Scientist: The target is uS8, a protein of the small ribosomal subunit, from a Candidatus Parcubacteria bacterium. Its site is an exposed strand with neighboring loops and helices, and our binder is a 74-residue minibinder.

Target: MNHGISQIINNLKTANIAGKEKTTFGFSKFRKSILDKLSDLGFVSNVKVTGAVPIQYIEVSLVYETDGKPKIAGVQQLSKYSRRVYGSYREAHQVKNGYGALLVSTPKGVLTDREVRAQKIGGEFLFKIW

Starting binder: MSEEELDSYSRKFFELIWKYGSMRIAVESDDEGYLYIYVAESKDELKLIAKIRPSEFDEWLKRLEERLKKEENQ

A model of the two together, with the target as the first chain:
Amino acid sequence: MNHGISQIINNLKTANIAGKEKTTFGFSKFRKSILDKLSDLGFVSNVKVTGAVPIQYIEVSLVYETDGKPKIAGVQQLSKYSRRVYGSYREAHQVKNGYGALLVSTPKGVLTDREVRAQKIGGEFLFKIW
Amino acid sequence: MSEEELDSYSRKFFELIWKYGSMRIAVESDDEGYLYIYVAESKDELKLIAKIRPSEFDEWLKRLEERLKKEENQ
């Protein structure tokens, strides 16, 4: 569901610029999978589902460096509304010499470049984050 | 074109390319209803290899598969 990638990225960027502690998203399994992976990578934290079915939200805490700068330095979207990019694990290169990650949508869920290389699978290249 | 349709075309193309090798690919739609099919040109670049209507996709993919089978057997 790739039209949602821009919304996730823009929400996080806007919240970081405003210096917020938390931000929220409408719930979907796909959004939750992405945000959980970003939390595993340390770009966000405290991923929580709030509200009650059928209207749920995802709340995340934003992460800042000790000097106050956002942990998320940059994002490069690869798959978007009108364009899908796919590649194998051989095409899932390191991002920023390993300090960042490429997120890949696979049959096994949303994985990082490191994870798709370890598992030797491919999928849809969503975005790079560092 | 719907996101589901674009996803379906893109997945079918990737699955075919994966079967005969691996490379980065892209499929893009425009407002006029065309599909643009890309394959990796280099680490950072994609090469356009086809501009087709969605109605042509299944036949285009079939012809590509036949060509890839010939190359694999030779």
């Amino acid at each position: 569901m790739n039209h949602g990638i821009s919304q996730i990225i823009n929400n996080l960027k806007t919240a970081n610029i405003a210096g917020k502690e938390k931000t929220t998203f409408g719930f979907s399994k796909f959004r939750k999978s992405i945000l959980d992976k970003l939390s595993d990578l340390g770009f966000v934290s405290n991923v929580k589902v709030t509200g009650a079915v059928p209207i749920q939200y995802i709340e995340v805490s934003l992460v800042y460096e000790t000097d106050g700068k956002p942990k998320i330095a940059g994002v490069q979207q690869l798959s978007k509304y009108s364009r899908r990019v796919y590649g194998s694990y051989r095409e899932a290169h390191q991002v920023k010499n390993g300090y960042g990650a490429l997120l890949v949508s696979t049959p096994k869920g949303v994985l990082t470049d490191r994870e798709v290389r370890a598992q030797k699978i491919g999928g849809e290249f969503l975005f790079k984050i560092w | 074109m719907s996101e589901e349709e674009l996803d379906s075309y893109s997945r079918k193309f990737f699955e075919l390319i994966w079967k005969y090798g691996s490379m980065r690919i892209a499929v893009e739609s425009d407002d006029e209803g065309y599909l643009y099919i890309y394959v990796a040109e280099s680490k950072d670049e994609l090469k356009l290899i086809a501009k087709i209507r969605p109605s042509e996709f299944d036949e285009w993919l079939k012809r590509l598969e036949e060509r890839l089978k010939k190359e694999e057997n030779q």

Colleague: All structures and outcomes here are computed, so real binding may differ. Each trial mutates the binder and is compared with the incumbent, the best design so far.

Scientist: In the binder's first helix, Glu3 rests on target His3 and Tyr81, and Phe14 on target Tyr86, Gly87 and Gly122. Are glutamate 3 to phenylalanine and phenylalanine 14 to asparagine worth it?

Colleague: Probably not; binding is predicted to fall sharply, with no reliable complex. Losing the ring at 14 may uncover a snug patch, though either mutation could be responsible.

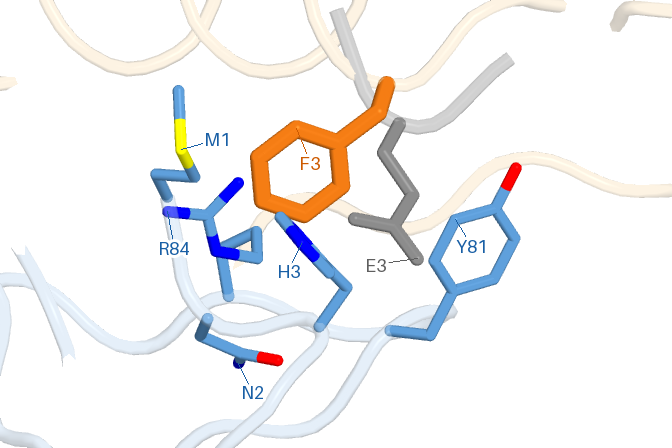
Glutamate 3 to phenylalanine near target His3 and Tyr81, with old side chain gray, new orange and target residues blue. Here and below, any dashes link polar atoms that lie close in one sampled model; the text goes by what most predictions agree on, which may be fewer bonds.

Scientist: On the binder's first strand, Ala26 meets target Val85, and Glu28 meets target Arg83. What's the verdict on alanine 26 to aspartate with glutamate 28 to aspartate?

Colleague: Unfavorable: much weaker predicted binding, and no trustworthy placement. Aspartate is a poor strand former, which may outweigh any attraction to arginine.

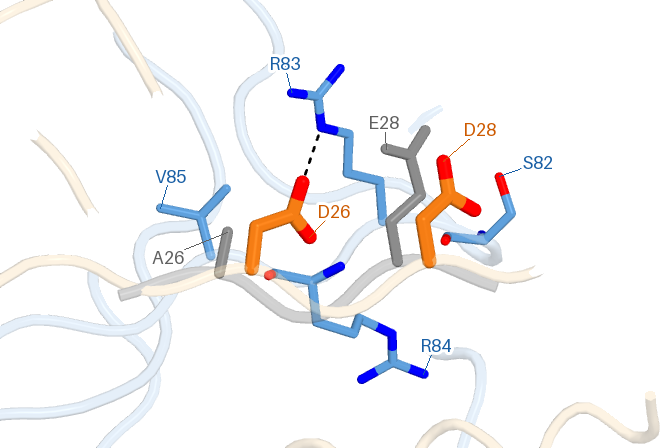
Alanine 26 and glutamate 28 to aspartate, near target Arg83 and Val85.

Scientist: Helical Leu6 lies against target Ser82 and Arg84. What happens with leucine 6 to alanine and glutamate 28 to glycine?

Colleague: Predicted affinity falls steeply, and the docking becomes uncertain. Both remove contact surface, and glycine may loosen the strand.

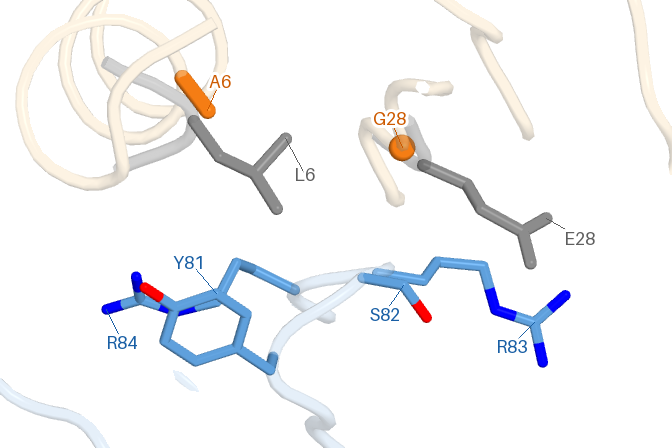
Leucine 6 to alanine and glutamate 28 to glycine, near target Ser82, Arg83 and Arg84.

Scientist: Helical Arg11 grazes target Tyr86, and loop residue Ser22 grazes target Ser88 and Arg90. Do arginine 11 to tyrosine and serine 22 to lysine damage binding?

Colleague: They do; modelled binding suffers badly, with no credible arrangement. Such faint original contacts don't explain it.

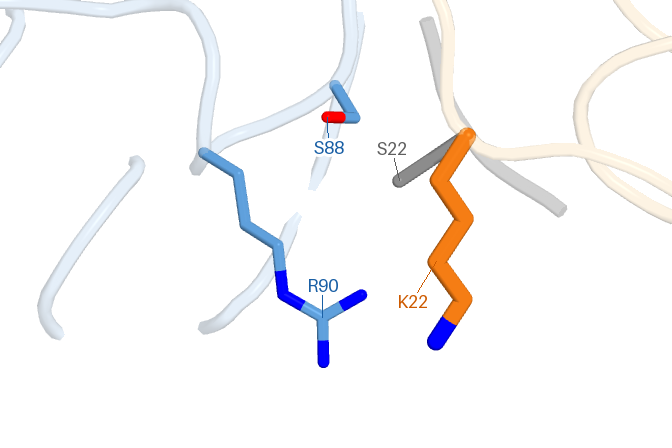
Serine 22 to lysine, near target Ser88 and Arg90.

Scientist: Binder Val27 makes a backbone hydrogen bond with target Arg84. Is valine 27 to tyrosine worthwhile, alongside serine 22 to tyrosine?

Colleague: Probably not; a large loss is predicted, and no dependable complex emerges. Valine suits strands, and a bulky ring might disturb the pairing, though position 22 could also contribute.

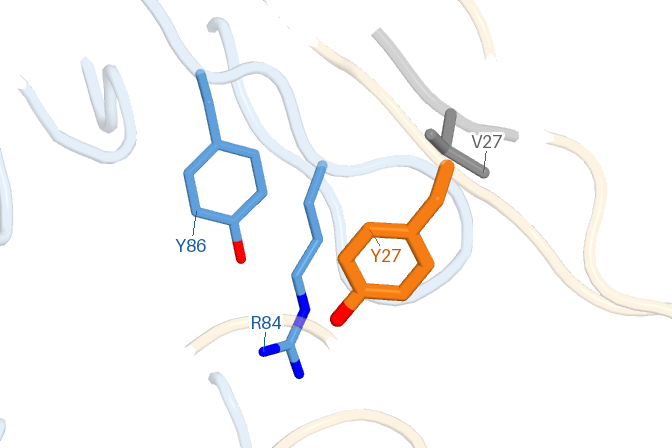
Valine 27 to tyrosine, near target Arg84 and Tyr86.

Scientist: Phe14 covers target Tyr86, Gly87 and Gly122, while third-strand Leu46 just brushes target Arg83. Your verdict on phenylalanine 14 to tryptophan with leucine 46 to tyrosine?

Colleague: Favorable: stronger predicted binding, making this the incumbent. Trp14 keeps those contacts and adds target Ser88; Tyr46 only skims target Arg83 and Val85. Binder Arg24 and Ala26 ease off that valine. Glycines leave backbone exposed, which plausibly suits a broader ring, but neither mutation is tested alone.

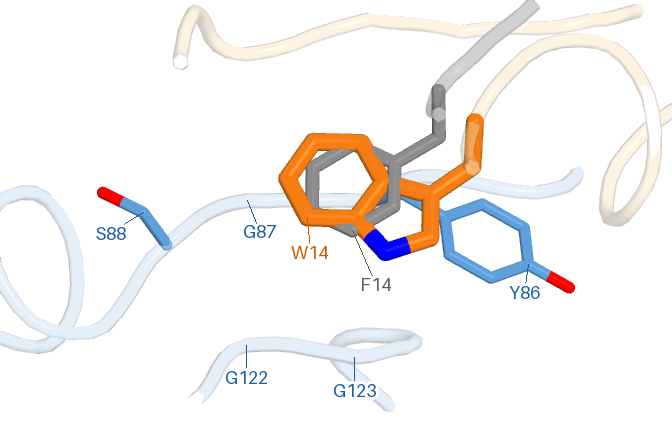
Phenylalanine 14 to tryptophan, near target Tyr86, Gly87, Ser88 and Gly122.

Scientist: Leu6 still sits on target Ser82 and Arg84, and Glu28 on target Arg83. What do leucine 6 to phenylalanine and glutamate 28 to leucine do?

Colleague: Computed affinity drops heavily. Phe6 adds target Arg83, Leu28 still touches it, and Trp14 trades target Ser88 for Gly123. The ring may shift the helix, and leucine cannot complement arginine's charge.

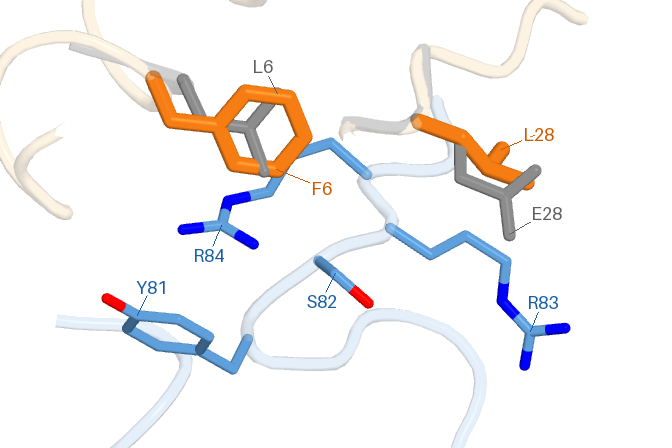
Leucine 6 to phenylalanine and glutamate 28 to leucine, near target Ser82, Arg83 and Arg84.

Scientist: Strand residue Ile25 lies on target Tyr86 and bonds to its backbone; Ala26 now only skims target Arg83 through Val85. Do isoleucine 25 to valine and alanine 26 to glutamate hurt?

Colleague: They do; predicted binding suffers. Val25 keeps both interactions, and Glu26 meets target Val85 and forms a salt bridge with target Arg83. Perhaps valine covers the tyrosine less well, or burying an acid costs more than the bridge repays.

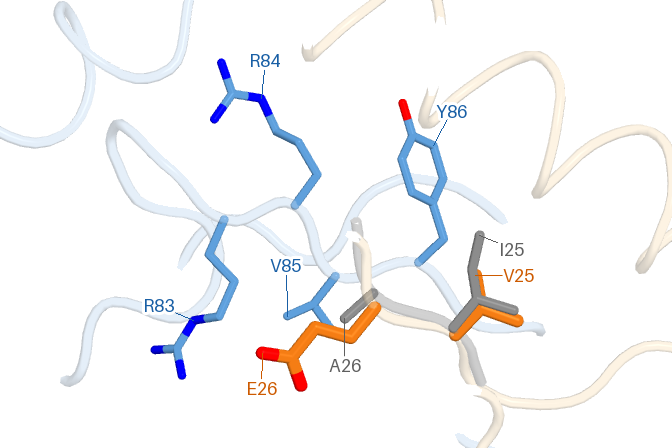
Isoleucine 25 to valine and alanine 26 to glutamate, near target Arg83, Val85 and Tyr86.

Scientist: Helical Asp7 forms a salt bridge with target Arg84, close to the like-charged target Glu124. Val27 bonds to that arginine's backbone. Are aspartate 7 to asparagine and valine 27 to leucine worth having?

Colleague: Probably not; binding is expected to fall a long way. Leu27 keeps the backbone bond, but Asn7 hardly reaches the target. The lost bridge may matter more than the relieved repulsion, and leucine may fit less well.

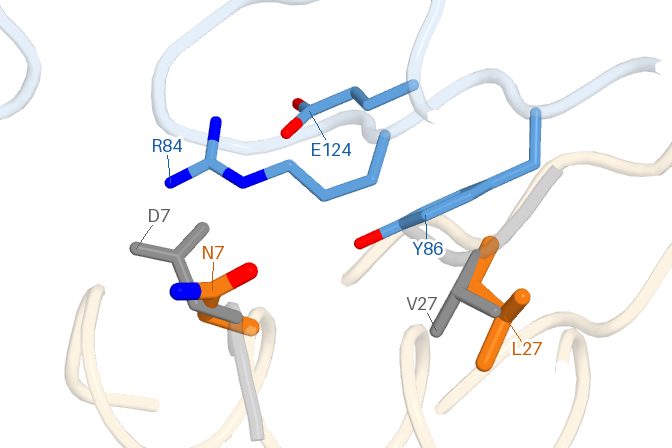
Aspartate 7 to asparagine and valine 27 to leucine, near target Arg84, Tyr86 and Glu124.

Scientist: Trp14 spans the target's glycine patch, and strand residue Ser29 bonds to target Ser82, backbone to backbone. How about tryptophan 14 to glutamine with serine 29 to threonine?

Colleague: Unfavorable: far weaker predicted binding, with no settled position. Like the asparagine trial, this suggests 14 needs an aromatic ring, though threonine may share the blame.

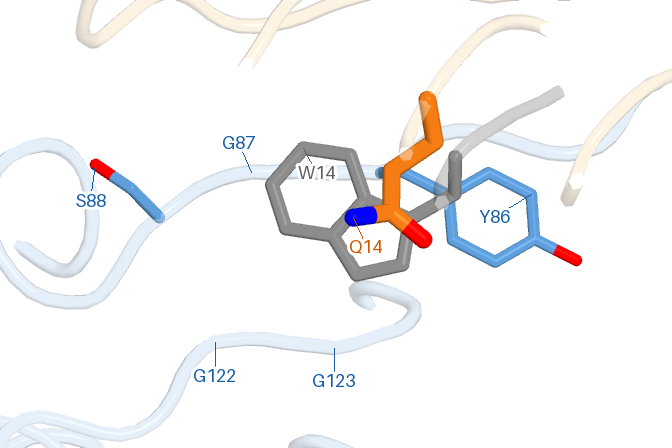
Tryptophan 14 to glutamine, near target Tyr86, Gly87 and Gly122.

Scientist: Leu16 in the first helix and Ile37 in the second strand make no lasting target contact. What happens with leucine 16 to valine and isoleucine 37 to leucine?

Colleague: Predicted affinity rises, and both join the incumbent. Neither new residue engages the target, so contacts don't explain it; the binder's own packing may improve.

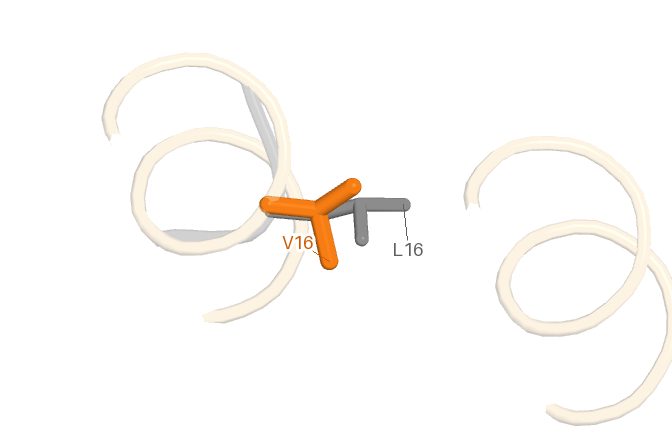
Leucine 16 to valine, with no target residue close enough to draw.

Scientist: Second-strand Ser42 and second-helix Lys62 also lack steady target contacts. Do serine 42 to isoleucine and lysine 62 to arginine harm binding?

Colleague: They do; modelled binding weakens. Both stay off the target, but binder Arg24 loses its salt bridge to target Glu91. That may merely reflect an indirect shift.

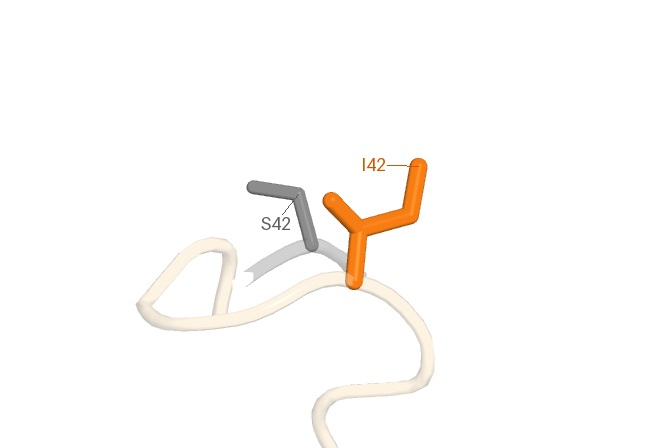
Serine 42 to isoleucine, with no target residue close enough to draw.

Scientist: Loop residue Lys43 brushes target His93, and second-helix Leu64 has no regular target partner. Are lysine 43 to glycine and leucine 64 to valine worth it?

Colleague: Not for binding; no real change is expected, so the incumbent stays. Neither replacement holds on to the target, suggesting the histidine contact contributes little.

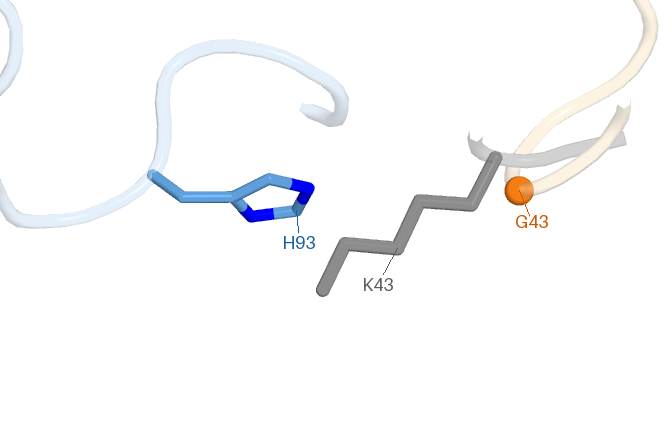
Lysine 43 to glycine, near target His93.

Scientist: Loop residue Met23 grazes target Tyr86, and Ser29 pairs with target Ser82. What's the verdict on methionine 23 to phenylalanine with serine 29 to aspartate?

Colleague: Unfavorable: weaker predicted binding. Yet Phe23 gains a backbone bond to target Ser88 and rests on target Glu91, while Asp29 keeps its pairing. These contacts don't account for the loss.

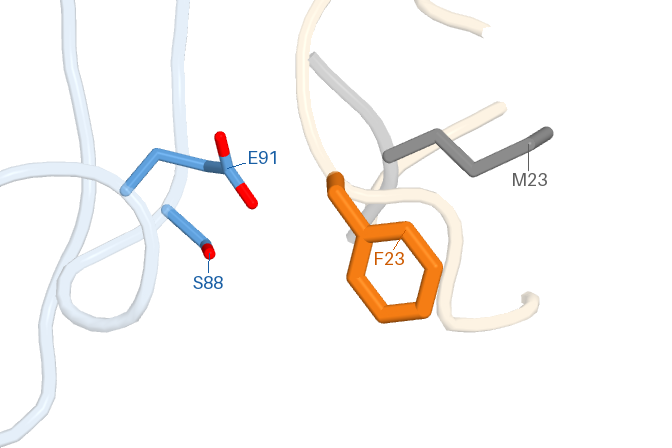
Methionine 23 to phenylalanine, near target Ser88 and Glu91.

Scientist: Glu3, beside target Tyr81, now hydrogen bonds to target His3's backbone. Further along the helix, Trp18 covers target Ser88 and Tyr89. What follows from glutamate 3 to tryptophan and tryptophan 18 to glutamine?

Colleague: Computed affinity falls. Trp3 touches target Met1, Tyr81 and Arg84 but loses the hydrogen bond, and Gln18 lets go of the target. The new packing apparently cannot offset those losses.

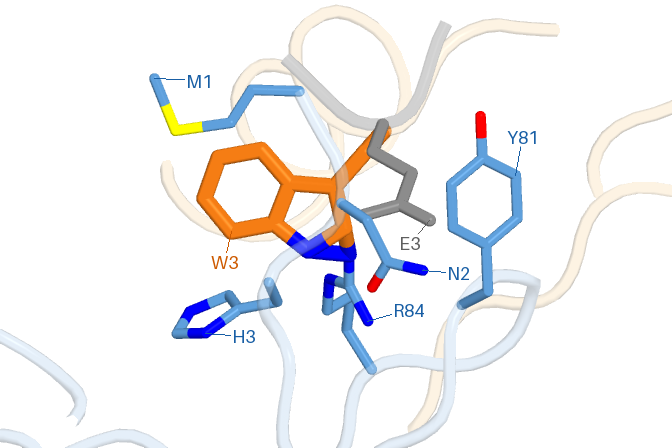
Glutamate 3 to tryptophan, near target Met1, His3, Tyr81 and Arg84.

Scientist: Loop residue Arg24 forms a salt bridge with target Glu91, and Ala26 skims the target strand. Do arginine 24 to isoleucine and alanine 26 to valine damage binding?

Colleague: They don't; predicted binding is stable, and the incumbent stays. Ile24 touches target Glu91 without the bridge, Val26 meets target Arg83, and Trp18 loses its packing. Strand-friendly valine may compensate, or those lost contacts may be dispensable.

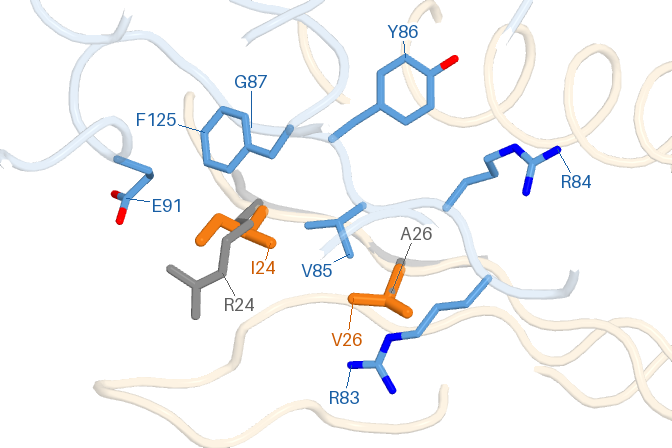
Arginine 24 to isoleucine and alanine 26 to valine, near target Arg83, Val85 and Glu91.

Scientist: Ile25 lies on target Tyr86, and Glu28 now makes a salt bridge with target Arg83. Are isoleucine 25 to tryptophan and glutamate 28 to glutamine worthwhile?

Colleague: Probably not; a severe fall is predicted, with no convincing complex. Tryptophan may crowd the paired strands, and glutamine gives up the charge.

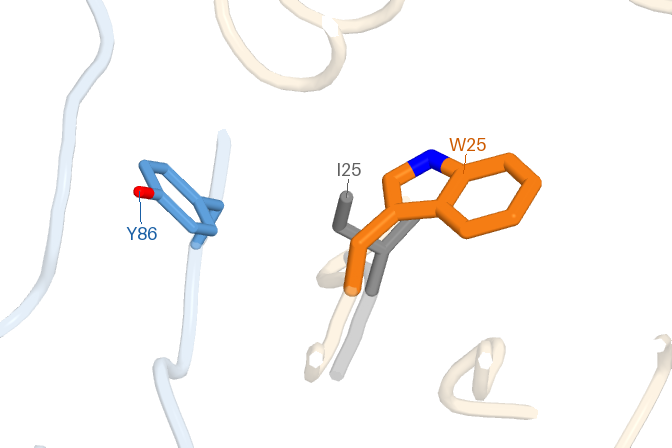
Isoleucine 25 to tryptophan, near target Tyr86.

Scientist: Which design is best overall?

Colleague: The one carrying Trp14, Val16, Leu37 and Tyr46. It is predicted to bind far better than the start, with a confidently modelled interface.

Final binder: MSEEELDSYSRKFWEVIWKYGSMRIAVESDDEGYLYLYVAESKDEYKLIAKIRPSEFDEWLKRLEERLKKEENQ

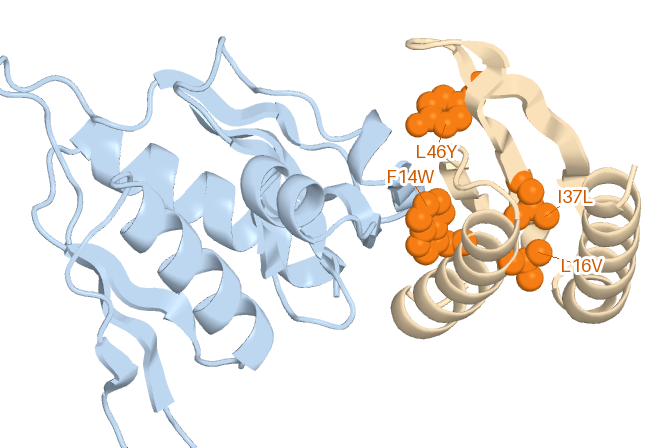
The final complex, target pale blue and binder pale orange, with side chains that differ from the start as orange spheres.

Scientist: So what does this target want?

Colleague: The predictions favor a strand whose Ile25, Val27 and Ser29 pair with the backbone of target Tyr86, Arg84 and Ser82. Alongside it, they favor a helix with a broad aromatic at 14 over target Gly87 and Gly122, a medium-sized hydrophobic residue at 6, and Glu3, Ser10 and Trp18 in support. Acids at binder 7 and 28 suit target Arg84 and Arg83, while the positive charges at binder 24 and 43 look negotiable.

Mutations came in pairs, so individual preferences are inferences. Still, the predictions argue against polar residues at 14, acids at 26, bulky rings at 25 or 27, and any replacement tried for Glu28. Extra contacts alone don't guarantee a predicted gain, and positions away from the interface can matter too.